Q: How does an antibody grip a site where basic loops sit beside strands bearing hydrophobic and aromatic side chains? The target is a PqqD family chaperone from lasso peptide biosynthesis.

Target: MLKPSPHVVLTKSQDAAVLLDKRSGSYYRLNPLAVAVYEGLAAGTSQEAVVEELQARFPDARERIEGDVARLIASLRSARLLADA

Starting Fv: VH: EVQLQESGPSLVKPSQTLSLTCSVTGDDITFGLWSWIRKFPGNKLEYMGYIDPEEDTYYHPSLKSRISITRDTSKNQHYLQLSSVTTEDTATYYCANGQLEYWGEGTLVTVSA VL: DIVLTQSPATLSVTPGDSVSLSCRASQSDDDLFHWYQQKSHESPRLLIKYITESLSGIPSRFSGSGSGTDFTLSINSVETEDFGMYFCQQRYEGTVTFGGGTKLEIK

Backbone model:
Amino acid sequence: MLKPSPHVVLTKSQDAAVLLDKRSGSYYRLNPLAVAVYEGLAAGTSQEAVVEELQARFPDARERIEGDVARLIASLRSARLLADA
Amino acid sequence: EVQLQESGPSLVKPSQTLSLTCSVTGDDITFGLWSWIRKFPGNKLEYMGYIDPEEDTYYHPSLKSRISITRDTSKNQHYLQLSSVTTEDTATYYCANGQLEYWGEGTLVTVSA
Amino acid sequence: DIVLTQSPATLSVTPGDSVSLSCRASQSDDDLFHWYQQKSHESPRLLIKYITESLSGIPSRFSGSGSGTDFTLSINSVETEDFGMYFCQQRYEGTVTFGGGTKLEIK
């Protein structure tokens, strides 16, 4: 199961959201979809359940969401912003 | 692609302040950590410090009394100032991103009377 | 204070030899340990991040290993473009430290 790495902080502003881990020096800029994915995983929701929820919320993007979520997760893992529990 | 470039004087006299600029393209310095590193004669690397998105800084303890790292997000630049330099501060100075994956070309600064 | 001790300081080899470069940390930490290459007149190049992860474009002859306080960079069949300086780097509690370097040179 995926969870945020220790010491990762999500900072939201009116124009941007960013994950930062000052321990590792990693940061990642998040669009609104990515914020929803990150917050779901941080709350303990599975990747599959996050995808299903987003597909229900954004039916026009249904076909792209699973791939977009997988690519986001791969990027965050490579940056050590997500890890296995 | 993130690119970084150092600029500033190549010669500084003892007791003066060394001031360098890092110009960044391909990323927004408002986010993340932005770093300075130097390499002494003899190939020793020293991490000098970083500035974070809240403009808080971390400095190497041996430099803490003499170093200042600042930024100007409107120019997408960050800066190094090192006061009271001696010949022991002669080094090649690099700027880099927080993960130390992207480095500038480096600029040699000689401290000499 | 974190100290990274690299050995040997100089390694003289013939192209085709396989070599190992050692880095010992004074403190154990997570996997925030990385290897850099620096050739003459170039900036440091990140080779291996997080102990074992090669960056895109890094030849497969480079590999990293280790855990705890002992880390190794291995180069299988050294090529002429591999000569230069190699540095280890660790982050511990926000502090960034580099090793003293190993010079890989042609015999």

A: It has to suit both chemistries: K22, R23 and R80 offer positive charge, while V18, L20 and Y27 offer surface to bury. All structures and outcomes here are computed, not measured. Numbering is sequential along each chain; binder residues carry VH or VL, and unprefixed residues are the target's.

Q: Say whether VH Q99Y + VL Y50W + VL E53Y raises binding over the starting design.

A: It doesn't; predicted binding falls sharply. VH Q99 originally hydrogen-bonds to S26, while VL Y50 lies against R80 and VL E53 forms a salt bridge with it. The mutations add bulk and remove that acid, but the variant has no reliable pose to show which change matters.

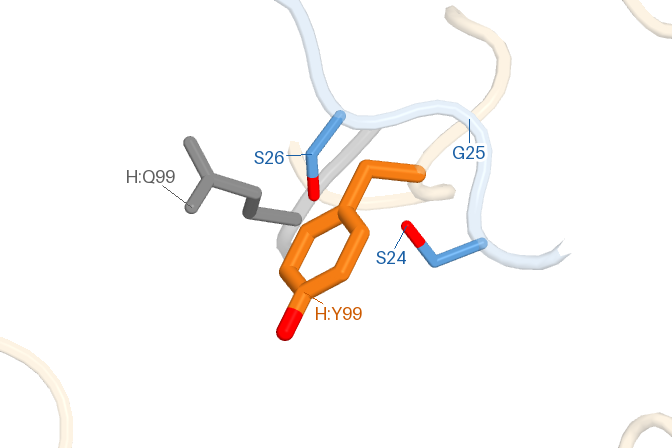
VH Q99Y near S24, G25 and S26, with the old side chain gray, the new one orange and target residues blue. In every panel, a dashed line is a polar contact in that particular model; the discussion ignores those that don't recur across predictions.

Q: Is VH D27R likely to hurt the interaction?

A: Yes, the prediction is weaker binding. The aspartate in CDR-H1 hydrogen-bonds to Y27, whereas arginine finds no lasting partner. A positive charge probably suits this basic site poorly.

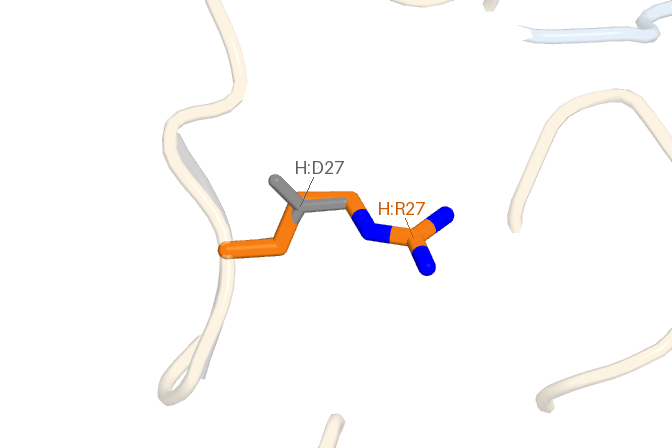
VH D27R, with the old binder laid onto the new pose and no target residue close enough to draw.

Q: Claim: VH D27T + VH L33I + VH Y50N binds about as well as the running best. True or false?

A: False; it is predicted to bind worse. Threonine only grazes Y27, isoleucine keeps leucine's contact with L20 but loses K22, and asparagine gives up a faint touch on K22. A new salt bridge from VH E54 to K22 apparently cannot compensate.

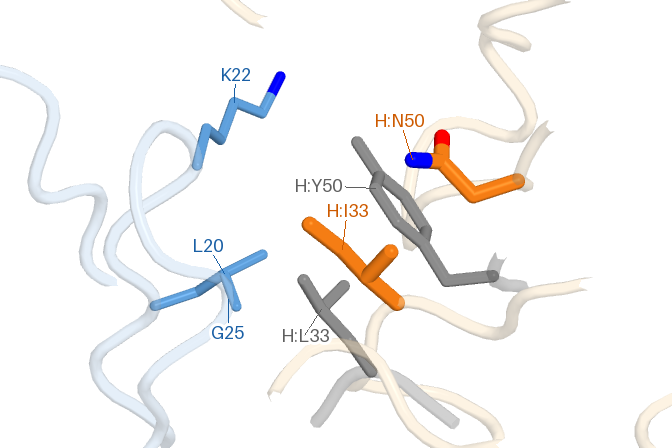
VH L33I and VH Y50N beside L20, K22 and G25.

Q: Is VL L32P a stronger or weaker binder than the running best?

A: Weaker, as modelled. Proline still rests against R23 and S24, but the salt bridges from VL D30 to R23 and VL D31 to R80 disappear, as does the hydrogen bond from VL K49 to S78. Its rigid backbone may misalign the acids of CDR-L1.

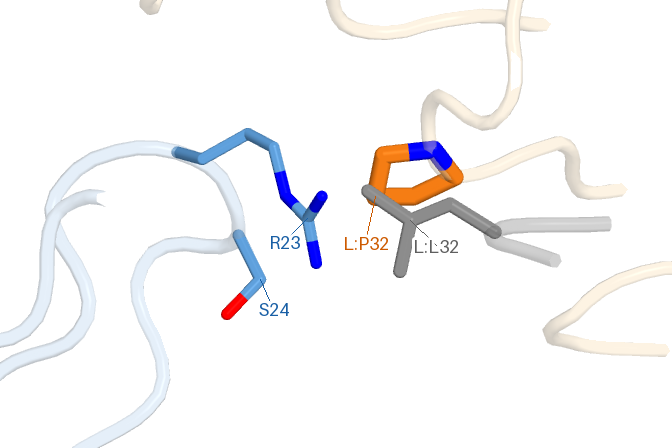
VL L32P beside R23 and S24.

Q: Identify the impact of VH F31W + VH P53K + VL Y50Q on binding strength.

A: Predicted strength drops greatly. In the running best, VH F31 covers A16, V18 and Y27, VH P53 meets L20, and VL Y50 meets R80. Lysine beside a hydrophobic patch is one plausible problem, but the variant's placement is too uncertain to tell.

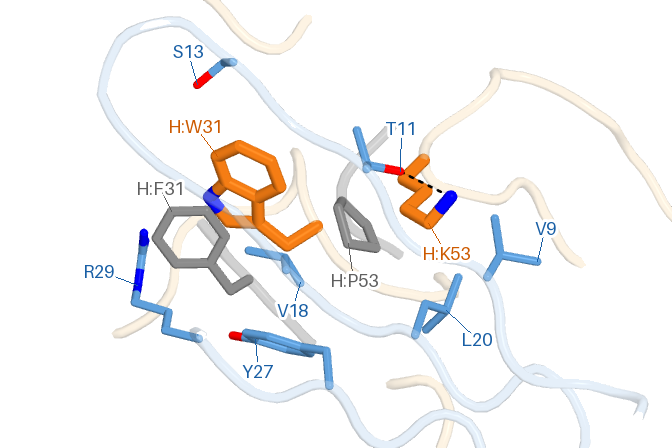
VH F31W and VH P53K near V18, L20, Y27 and R29.

Q: Say whether VH W34M raises binding.

A: It doesn't; computed binding is flat. Neither side chain has a persistent target contact. Elsewhere, VH F31 picks up T11 and VH E54 reaches V9, while VL K49 loses S78 and VL Y50 and VL E53 release R80. These shifts may offset each other.

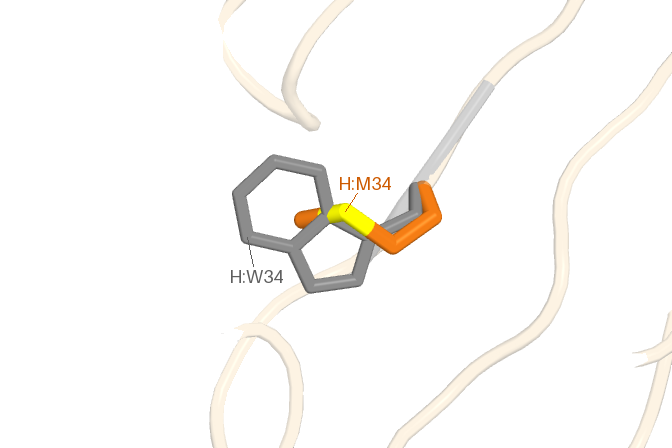
VH W34M, with the old binder laid onto the new pose and no target residue within drawing range.

Q: Is VH G98N + VL D31P + VL R91A likely to hurt the interaction?

A: Yes, it is expected to hurt badly, and no dependable pose emerges. VH G98 originally skims S24 and G25, perhaps leaving little room for a side chain. The VL mutations remove the acid that pairs with R80 and the arginine that hydrogen-bonds to the S24 backbone. Any of these could contribute.

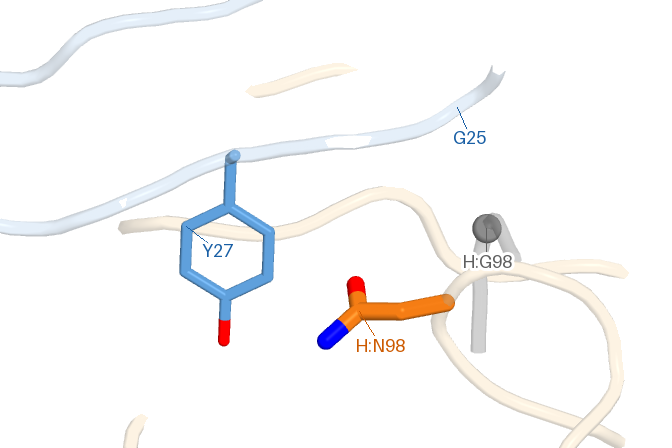
VH G98N near G25 and Y27, with the variant laid onto the earlier design's pose.

Q: Claim: VH F31W + VH L33V + VL L32N binds about as well as the running best. True or false?

A: False; predicted binding is far worse. The mutations enlarge the ring over V18, shorten the side chain against L20 and K22, and make the one against R23 and S24 polar. Packing may suffer, though the model cannot place this variant with confidence.

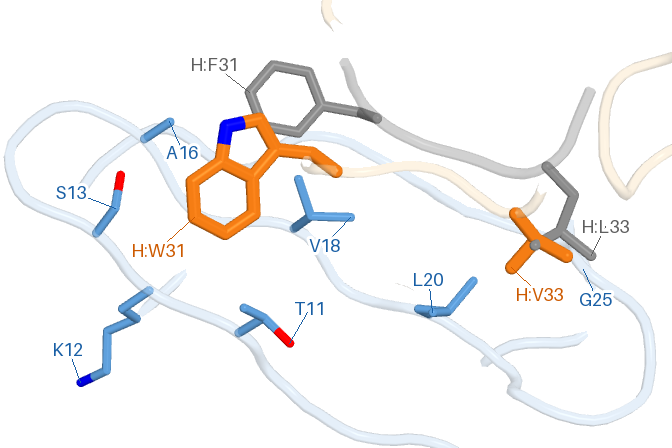
VH F31W and VH L33V near A16, V18, L20 and G25.

Q: Is VL L32M stronger or weaker than the running best?

A: Weaker, by prediction. Methionine touches R23 and S24 just as leucine does. The hydrogen bond from VL K49 to S78 goes, but it also goes with the neutral VH W34M, so the contacts don't explain the decline.

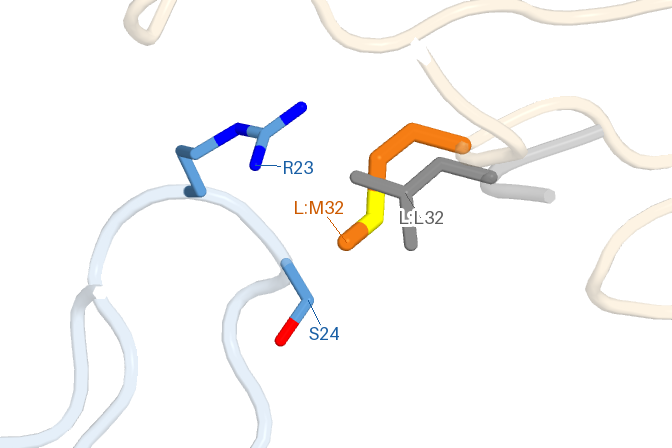
VL L32M next to R23 and S24.

Q: Identify the impact of VH D27S + VH L33V + VL D30H.

A: Modelled binding decreases steeply, leaving no trustworthy pose. The variant lacks the acids that engage Y27 and R23, and trims the leucine against L20. Losing negative charge at a basic site is a plausible cause, though it isn't isolated.

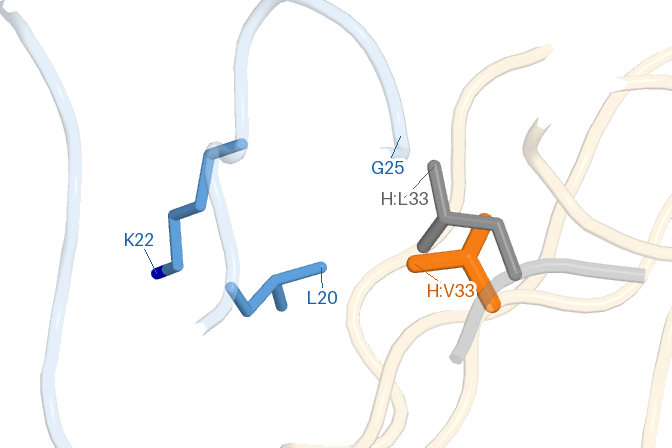
VH L33V near L20, K22 and G25.

Q: Say whether VH F31Y + VH G32D + VH G98S raises binding.

A: It doesn't; predicted binding is much lower. The ring over V18 gains a hydroxyl, the glycine grazing L20 and Y27 becomes charged, and the glycine by S24 and G25 gains a side chain. Burying polar groups may be costly, but the pose is too doubtful to confirm that.

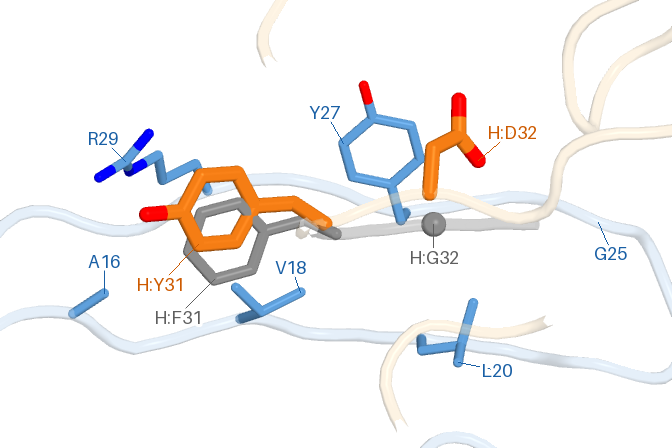
VH F31Y and VH G32D near V18, L20, Y27 and R29, with the variant laid onto the earlier design's pose.

Q: Is VL L32E likely to hurt the interaction?

A: Yes, it is predicted to. Glutamate only brushes R23 and S24, where leucine makes close contact, and forms no salt bridge. VL Y50 and VL E53 lose R80, although VH F31 and VH P53 gain T11. An acid near an arginine apparently needs suitable geometry to help.

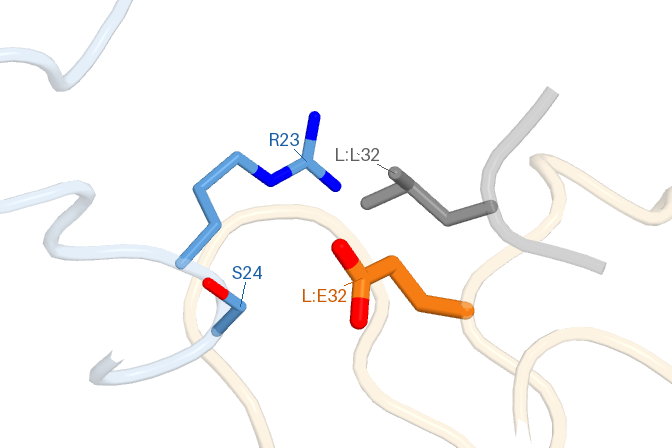
VL L32E alongside R23 and S24.

Q: Claim: VH F31L + VH Q99M + VL G94Q binds about as well as the running best. True or false?

A: False; it is predicted to bind better and becomes the running best. VH L31 keeps V18 and Y27 but leaves A16. VH M99 still lies against G25 and S26, without glutamine's hydrogen bond. VL Q94 loses glycine's faint touch on R23, and VL K49 again loses S78. The contacts don't explain the gain, and no single mutation can take credit.

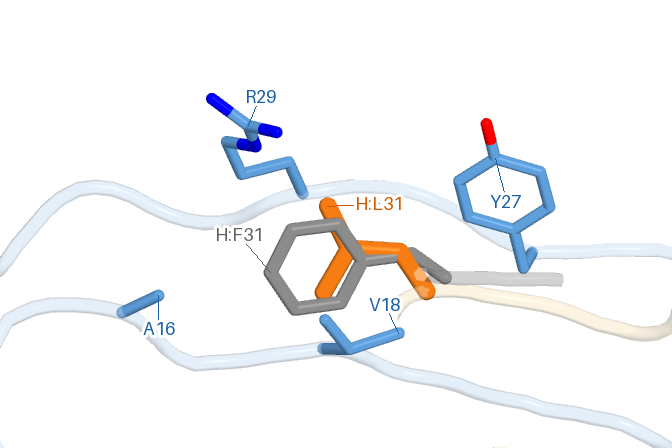
VH F31L beside A16, V18, Y27 and R29.

Q: Is VH G32Y, added to those mutations, stronger or weaker than the running best?

A: Stronger in the prediction, so it is carried forward. Where glycine hardly reaches L20 and Y27, tyrosine lies against V18 and Y27 and hydrogen-bonds to R29. VH D27 trades its bond to Y27 for a salt bridge with R29, and VH L31 gains packing and a backbone hydrogen bond with T11, though VH L33 loses G25. Tyrosine seems to suit a hydrophobic patch with a charged rim, offering both a ring and a hydroxyl.

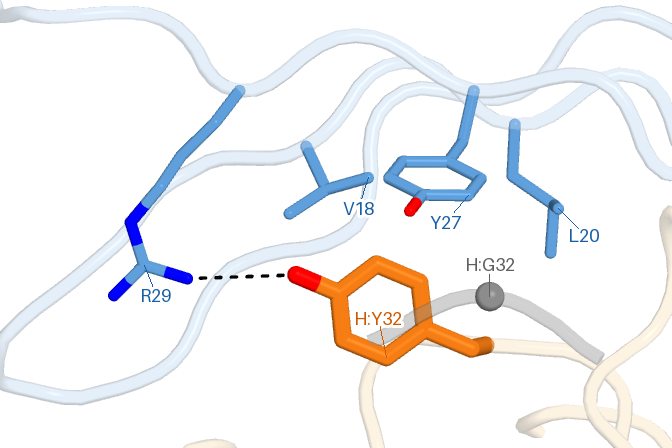
VH G32Y among V18, L20, Y27 and R29.

Q: Identify the impact of VH Y32I + VH P53I + VL Y50L.

A: Expected binding decreases heavily, and the pose is unresolved. Isoleucine cannot reproduce the hydrogen bond from VH Y32 to R29. The proline against T11 and L20 and the ring against R80 also go, so the cause may be shared.

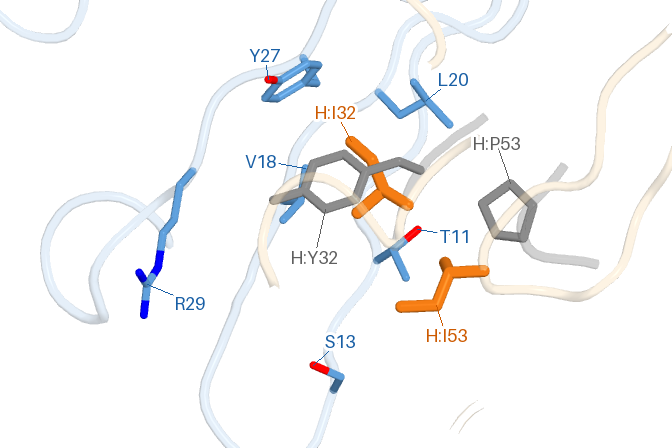
VH Y32I and VH P53I near T11, V18, L20, Y27 and R29.

Q: Say whether VH D28E + VH Y32D + VL E53R raises binding.

A: It doesn't; computed binding falls a long way. VH E28 merely skims S13, as the aspartate does. VH D32 keeps Y27 but loses V18 and R29, and VL R53 replaces a salt bridge to R80 with a nearby like charge. The links from VH L31 to the T11 backbone region and VH E54 to K22 also weaken, losing a hydrogen bond and a salt bridge. Repulsion and poorer packing probably both contribute.

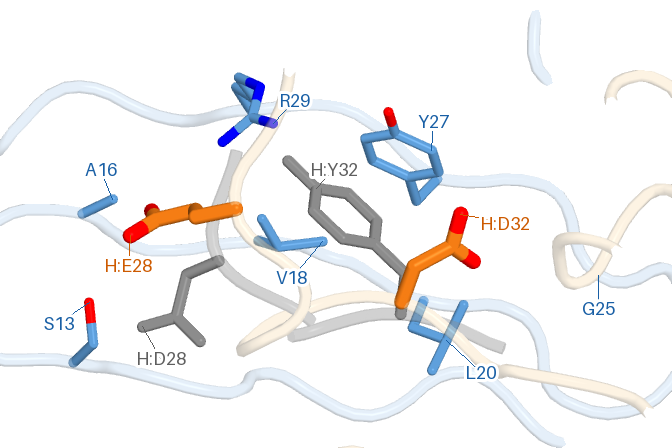
VH Y32D and VH D28E near S13, V18, Y27 and R29.

Q: Is VH Y32W + VL Y50D + VL E53D likely to hurt the interaction?

A: Yes, severely, according to the prediction. Tryptophan keeps Y27 but misses V18 and R29, and neither aspartate holds R80, perhaps for lack of reach. VH L31 loses K12 and its hydrogen bond to T11, and VH E54 releases K22.

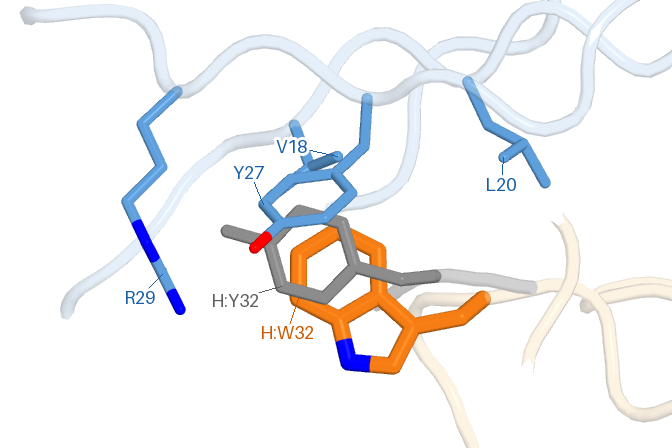
VH Y32W near V18, L20, Y27 and R29.

Q: Claim: VH L31F + VH M99L + VL L32G binds about as well as the running best. True or false?

A: True, about equally in the model, so the running best stays. VH F31 regains A16 but loses K12 and the hydrogen bond to T11. VH L99 adds Y27 to G25 and S26, and VL G32 gives up S24, while VH Y50 gains a hydrogen bond to the K22 backbone. Gains may balance losses, and VL L32 appears dispensable in this combination.

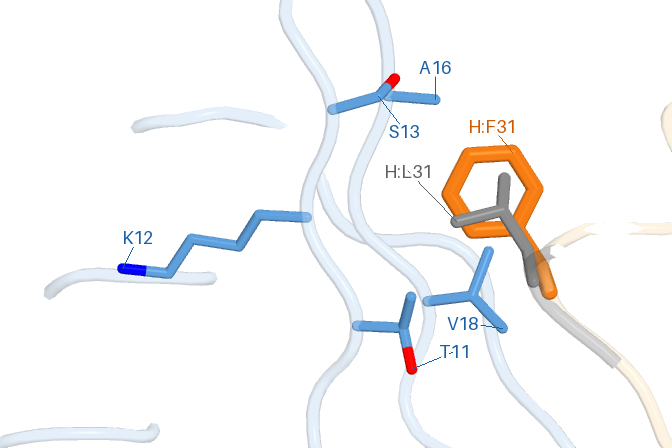
VH L31F beside T11, K12, S13, A16 and V18.

Q: Which design is best overall?

A: The one carrying VH F31L + VH G32Y + VH Q99M + VL G94Q. It is predicted to bind better than the start, with moderate confidence in its interface.

Final Fv: VH: EVQLQESGPSLVKPSQTLSLTCSVTGDDITLYLWSWIRKFPGNKLEYMGYIDPEEDTYYHPSLKSRISITRDTSKNQHYLQLSSVTTEDTATYYCANGMLEYWGEGTLVTVSA VL: DIVLTQSPATLSVTPGDSVSLSCRASQSDDDLFHWYQQKSHESPRLLIKYITESLSGIPSRFSGSGSGTDFTLSINSVETEDFGMYFCQQRYEQTVTFGGGTKLEIK

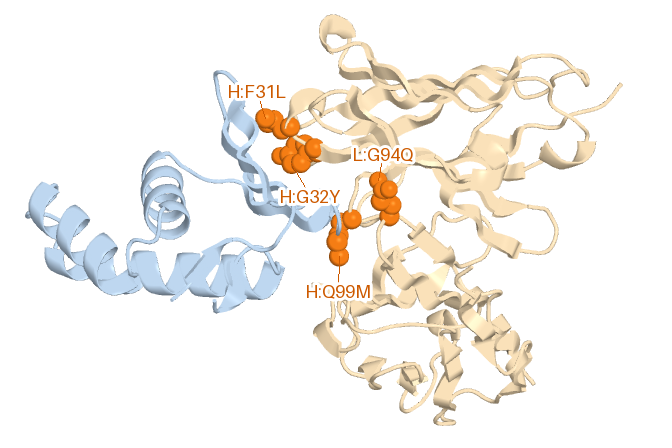
The final complex, with the target pale blue, the binder pale orange and side chains that differ from the start as orange spheres.

Q: What does this target want from a binder?

A: The predictions favor hydrophobic cover on its strands and well-placed acids for its basic residues. The clearest preference is tyrosine at VH 32, covering V18 and Y27 while bonding to R29. VH 31 and VH 99 appear to accept more than one nonpolar side chain, and VH L33 and VH P53 cover L20.

Around that patch, VH D27 pairs with R29, VH D52 and VH E54 with K22, VL D30 with R23, and VL D31 and VL E53 with R80. VL Y50 also rests on R80, and VL R91 bonds to the backbone of R23 and S24. Most of these roles are inferred from contacts rather than isolated mutations.

The predictions disfavor arginine at VH 27 and, in the starting background, proline, methionine or glutamate at VL 32. Combinations that replace VH Y32, VH G98 or the VL residues holding R80 also fare badly, so those are best left in place.